The target is a bacterial DUF2789 domain-containing protein.

Target sequence: MDAPVHSTAQLFAQLGLPSDPGSIYRFIDQHRPLPDCVKLSEAPFWTPSQAAFLREGLQADADWAPIIDALNAALHETSDQPALSSPCEM

Starting nanobody, numbered sequentially along the chain: EVQLVESGGGLVQPGGSLTLSCAASGFTSDIWLMAWYRQAPGKKRELVAGILRAGLPAYMDSVKGRFTISRDNAKNSVYLQMNSLRAEDTAVYYCAASLRSDPERLYWGQGTLVTVSS

In silico complex, binder last:
Amino acid sequence: MDAPVHSTAQLFAQLGLPSDPGSIYRFIDQHRPLPDCVKLSEAPFWTPSQAAFLREGLQADADWAPIIDALNAALHETSDQPALSSPCEM
Amino acid sequence: EVQLVESGGGLVQPGGSLTLSCAASGFTSDIWLMAWYRQAPGKKRELVAGILRAGLPAYMDSVKGRFTISRDNAKNSVYLQMNSLRAEDTAVYYCAASLRSDPERLYWGQGTLVTVSS
């Protein structure tokens, strides 16, 4: 009954992105870090439909939450984080 | 000195299961990616499965549904549960890791042999 329903690859496929592991980790490395004030769904590299899915993708299926949360954390992670005084546009 | 120590390889019959383990030590920063690669004789080394510090497991197509990667950040360890093994899974399996400070640089274990044969 409780087999895993969603995977990282399924999320990337749903977003219309390559879903093999190399492509997934390359995408994340390529776009990180998001500034702390930029929400995952507000990142500039999404299409409007991708952003809508990330913002509202839980409406029909809450099982996306762990994967979306992990993607958000991975994209906000930095290798070396200098003190940010005001990186975000107001 | 970054070191990756693999264990769990061996000989198993088709349809069988193995669990590979890899423990990492000697890091100067947090480990970002931990992954398993494999290389069969005469073939290119290929990424089998990976997992980031934040999660996000991902698998090559031929192992989806049969292999499960997991990670214990407190122990800096990664595991690969391999079920429903096939002869084509025969390879040397390598643990790999990258550090958050330099994610493009991979560190490698020495490899552990998995043989699937009747």

All structures and effects on binding described here are computed, and none has been tested experimentally.

## Trial 1: D30R

The model says D30R strengthens the interface with the target. The aspartate, in the binder's CDR1, has no lasting partner, whereas arginine forms a salt bridge and a backbone hydrogen bond with target D80. Binder W32 also gains contact with target Y25. This target loop is acidic, so the benefit could come from adding a positive charge or simply from removing a negative one. The variant becomes the current lead.

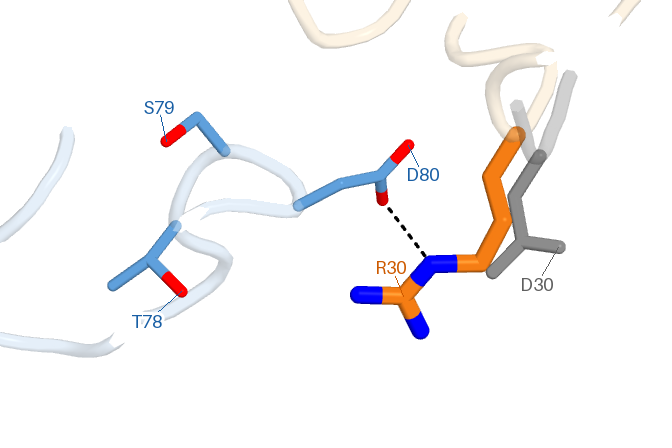
D30R, with the old side chain in gray, the new one in orange and target T78, S79 and D80 in blue. Throughout, dashed lines are the polar contacts of just the one model drawn; some don't hold up in repeat predictions, and the text doesn't count them.

## Trial 2: R100I

Introduced into CDR3, R100I improves the predicted affinity. Arginine makes a salt bridge with target E77 and a hydrogen bond to the backbone of T78. Isoleucine gives these up, lies against target R32, E77 and S79, and makes a backbone hydrogen bond with R32. An uncharged residue may be more comfortable between the target's positive R32 and negative E77. The swap is kept.

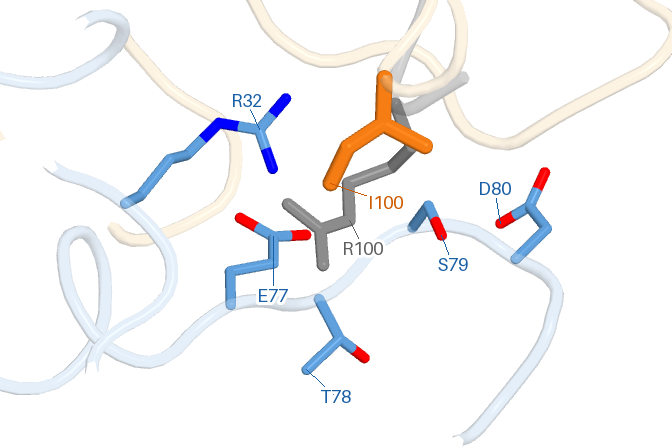
R100I beside target R32 and E77 through D80.

## Trial 3: L33D

L33D is predicted to strongly disfavor complex formation. The CDR1 leucine rests against target Y25, but with aspartate the model finds no reliable binding arrangement, so there are no new contacts to compare. Putting a charge where a nonpolar side chain met an aromatic ring is plausibly costly. Leucine stays.

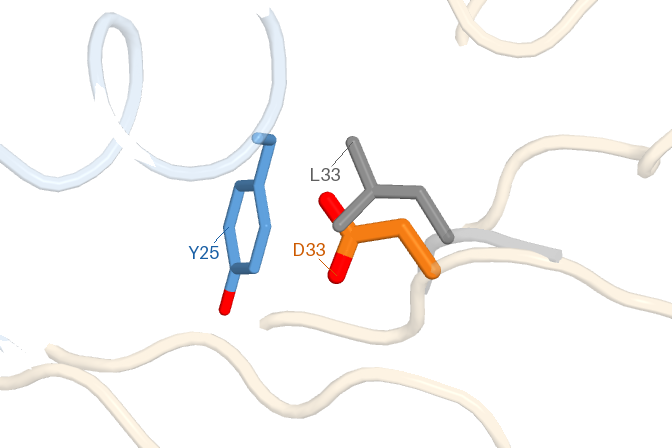
L33D beside target Y25.

## Trial 4: G50M

Relative to the current lead, G50M does essentially nothing to predicted binding. The CDR2 glycine makes a backbone hydrogen bond to target Y25, while methionine instead presses against I24 and Y25. Among other shifts, binder I51 loses its hydrogen bond to that tyrosine and binder S98 gains one. The gains and losses may cancel, and the swap is not kept.

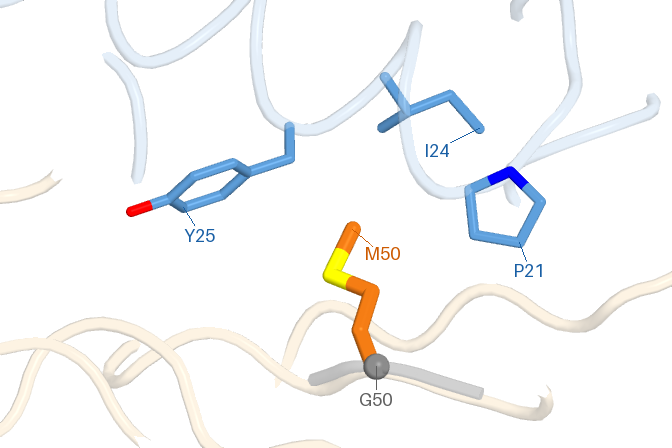
G50M with target P21, I24 and Y25.

## Trial 5: R30K

The model says R30K leaves the interface about as strong as before. In the current lead, arginine forms salt bridges with target E77 and D80, plus hydrogen bonds along that loop. Lysine only grazes D80. Losing so much at no apparent cost suggests that these bonds contribute little on balance. Arginine remains.

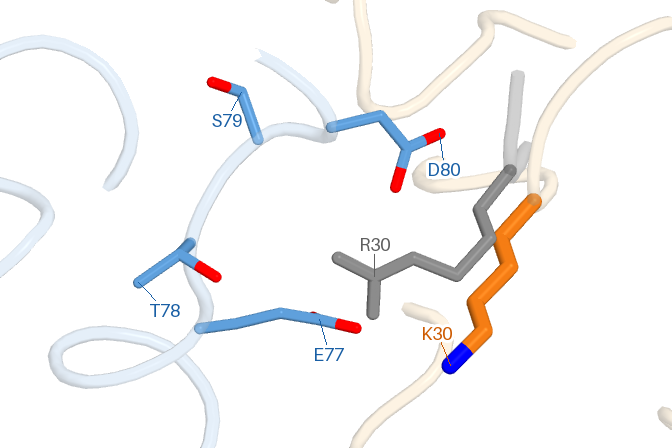
R30K beside target E77, T78, S79 and D80.

## Trial 6: A54P

Placed in CDR2, A54P gives a better computed affinity. Both residues sit against target A73 and A74, but proline restricts the backbone and may steady the loop against this helix. Binder W32 also shifts, trading its packing against target Y25, I28 and D29 for a hydrogen bond to D29 and contact with A74 and E77. Either effect could contribute. A54P joins D30R and R100I in the current lead.

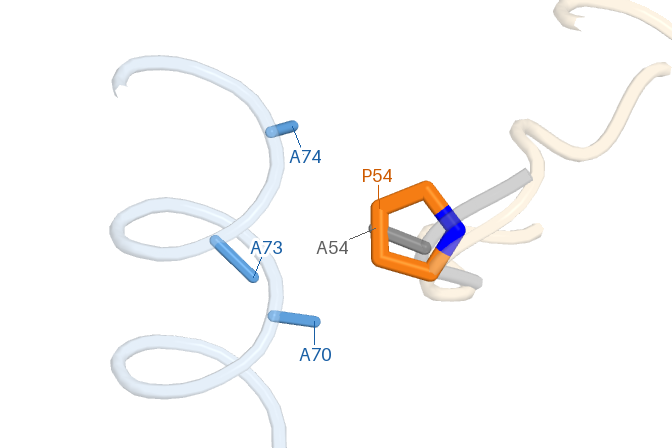
A54P with target A70, A73 and A74.

## Trial 7: L33V

L33V is expected to disfavor complex formation. Valine touches target Y25 just as leucine does, so the contacts alone do not explain the loss. The shorter, beta-branched side chain may fit the ring less well, which would make shape matter here alongside hydrophobicity. The current lead keeps leucine.

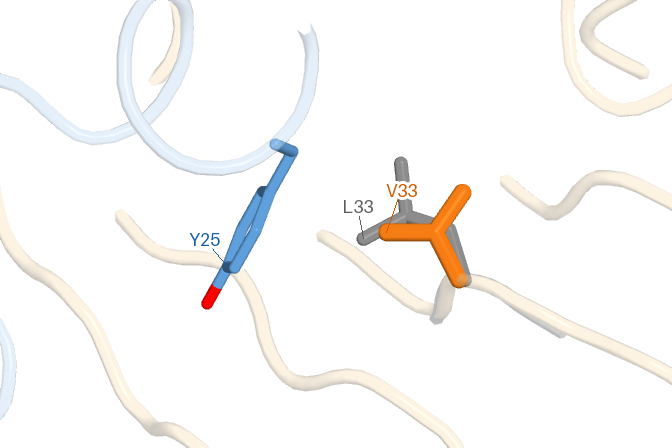
L33V next to target Y25.

## Trial 8: R30H

Compared with the current lead, R30H makes little difference to modeled binding. Arginine's salt bridges with target E77 and D80 and its hydrogen bond to the T78 backbone disappear, and histidine finds no stable partner. Since arginine, lysine and histidine fare alike, the gain from D30R probably came mostly from removing aspartate near an acidic loop. Arginine is retained.

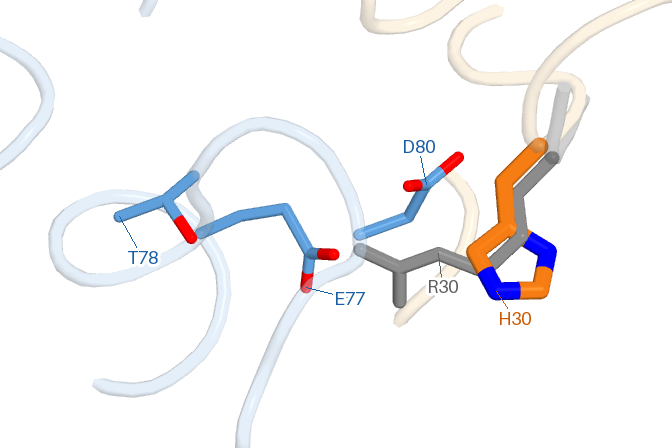
R30H with target E77, T78 and D80.

## Trial 9: Y59D

According to the model, Y59D greatly weakens the interface. Either residue at this CDR2 position only brushes target P21, which offers little explanation. Elsewhere, binder R53 replaces P54 against target A73 and A74, and binder M60 meets target P21. Aspartate may therefore act indirectly, by disturbing how CDR2 sits. The swap is dropped.

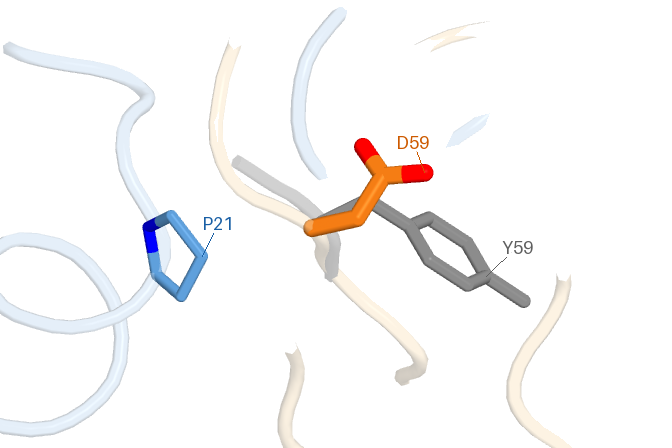
Y59D beside target P21.

## Trial 10: I100A

With I100A in the binder, predicted affinity is conserved. Isoleucine's packing against target R32 and E77 gives way to just a backbone hydrogen bond with R32. Bulk thus seems dispensable, and R100I may have helped mainly by removing arginine. Isoleucine stays in the current lead.

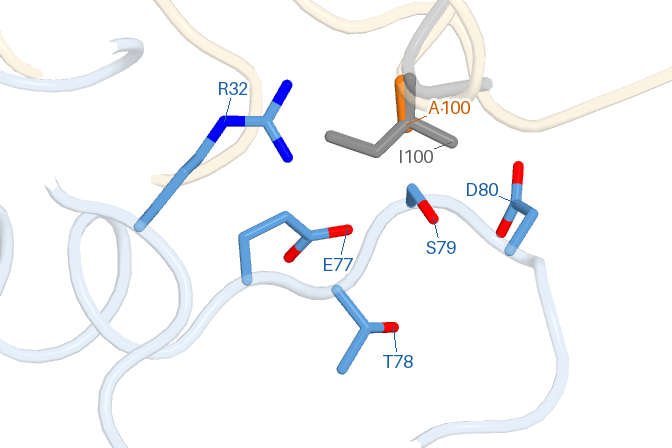
I100A with target R32 and E77 through D80.

## Trial 11: W32Y

W32Y is predicted to make complex formation less favorable. The CDR1 tryptophan hydrogen-bonds to target D29 and spreads across R32, A74 and E77. Tyrosine keeps only the contact with target R32, probably because its single ring cannot span the patch. Binder E104 also ends up near target D29, pairing two negative charges. Tryptophan is retained.

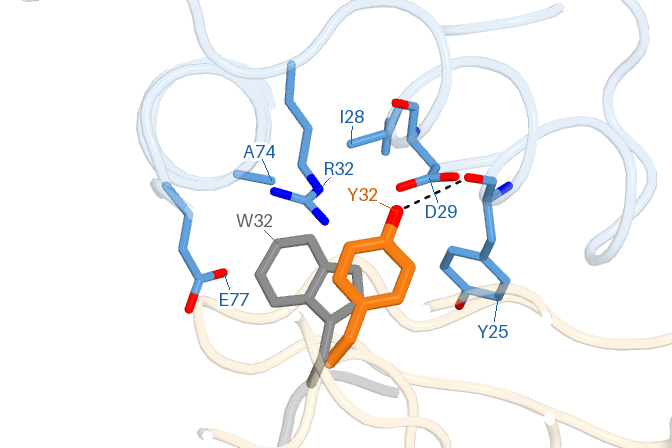
W32Y among target Y25, I28, D29, R32, A74 and E77.

## Trial 12: I100E

Relative to the current lead, I100E sharply reduces predicted binding. Where isoleucine lies against target R32 and E77, glutamate brings its negative charge close to that of E77. Binder R30 also loses its hydrogen bond to the target T78 backbone. Repulsion is a likelier cause than lost packing, since alanine gives up the same packing without penalty. The swap is discarded.

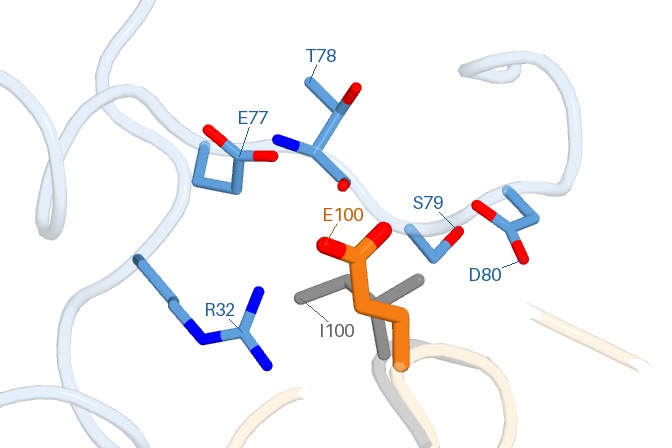
I100E near target R32 and E77 through D80.

## Trial 13: W32F

The model says W32F weakens the interface. Like tyrosine, phenylalanine touches target R32 but loses A74, E77 and the hydrogen bond to D29, and binder E104 again approaches target D29. A new salt bridge from binder R53 to target E77 and a backbone hydrogen bond from binder I100 to target R32 do not make up the difference. Tryptophan stays, its larger ring and NH donor apparently offering more than aromatic character alone.

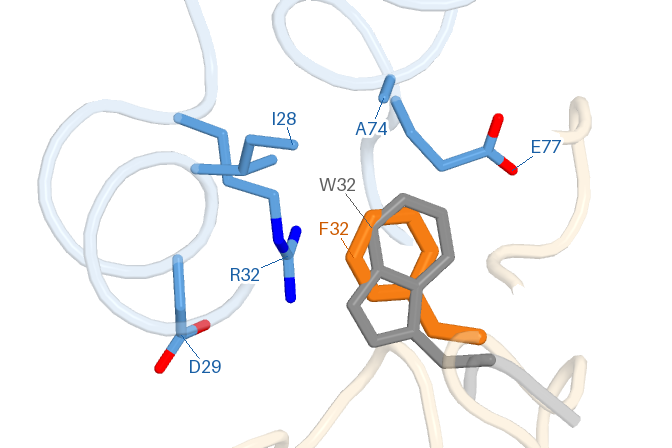
W32F among target I28, D29, R32, A74 and E77.

## Trial 14: Y59L

Introduced into the binder, Y59L leaves the computed affinity about the same. Leucine, like tyrosine, makes only glancing contact with target P21. The aromatic ring appears unnecessary, so the trouble with aspartate was probably its charge or its lack of nonpolar bulk. The current lead is unchanged.

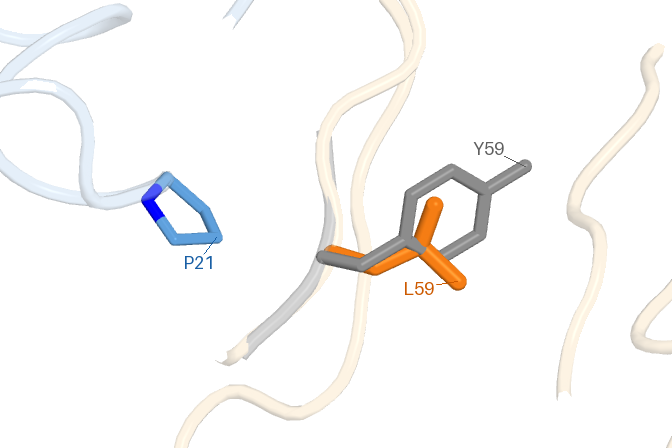
Y59L next to target P21.

## Trial 15: P54N

P54N is expected to disfavor complex formation. Asparagine preserves proline's contacts with target A73 and A74 and even adds a hydrogen bond to the A70 backbone, though binder I100 loses touch with target E77. Alanine and asparagine both fall short of proline against the same two target alanines, which suggests that its rigidity or nonpolar ring is worth more than an extra bond. Proline remains.

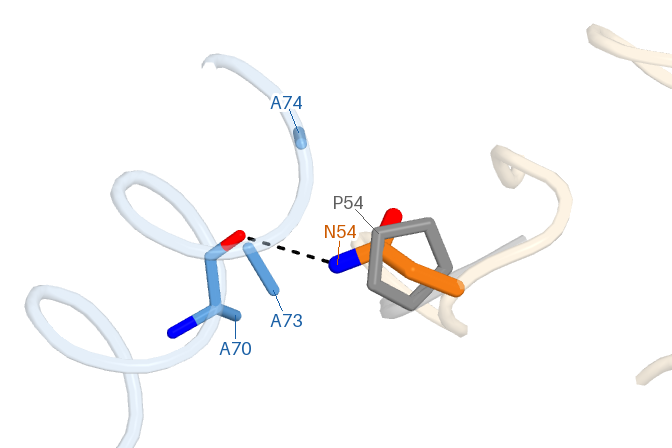
P54N with target A70, A73 and A74.

## Trial 16: L56F

Compared with the current lead, L56F greatly reduces modeled binding. The CDR2 leucine nestles among target T8, A70 and L71 and makes a backbone hydrogen bond to Y25. Phenylalanine keeps all of these and also reaches target F12, I24 and I28, while binder I100 loses contact with target E77. The contacts do not readily explain so large a loss, but the ring may crowd a pocket that suits leucine. The swap is not kept.

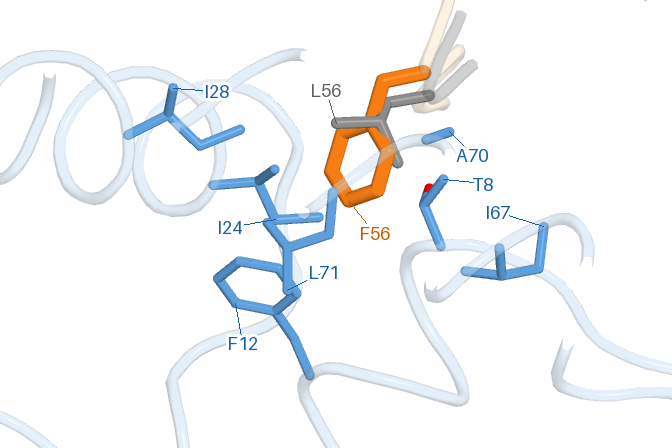
L56F among target T8, F12, I24, I28, I67, A70 and L71.

## The resulting design

The best design overall is D30R/R100I/A54P. It is predicted to bind far better than the starting nanobody, and its interface is modeled with confidence.

Final sequence: EVQLVESGGGLVQPGGSLTLSCAASGFTSRIWLMAWYRQAPGKKRELVAGILRPGLPAYMDSVKGRFTISRDNAKNSVYLQMNSLRAEDTAVYYCAASLISDPERLYWGQGTLVTVSS

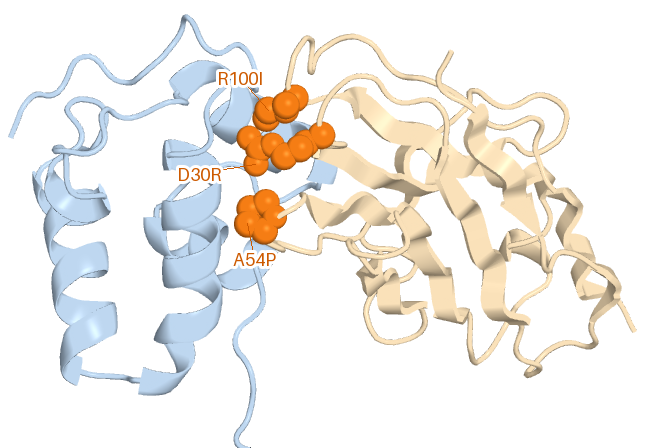
The whole final complex, with the target in pale blue, the binder in pale orange and the D30R/R100I/A54P side chains as orange spheres.

## What this target wants

The predictions favor a binder that surrounds target Y25 with nonpolar side chains and backbone hydrogen bonds. Binder L33, L52 and A58 supply the packing, and G50, I51, L56 and A58 supply the bonds. Nearby, binder L47 covers target P21 and binder P57 makes a backbone hydrogen bond to target T8, though neither was varied.

Among the residues tried, the models prefer leucine at binder positions 33 and 56, proline at 54 against target A73 and A74, and tryptophan at 32 to span target D29, R32, A74 and E77. Other binder positions are more forgiving. Position 30 accepts arginine, lysine or histidine, 100 does best with an uncharged isoleucine or alanine, 59 takes tyrosine or leucine, and 50 takes glycine or methionine.

Above all, the predictions argue against acidic residues at binder positions 30, 33, 59 and 100. They also disfavor phenylalanine at 56, a smaller ring at 32, valine at 33, asparagine at 54 and arginine at 100, even where such a residue offers extra contacts.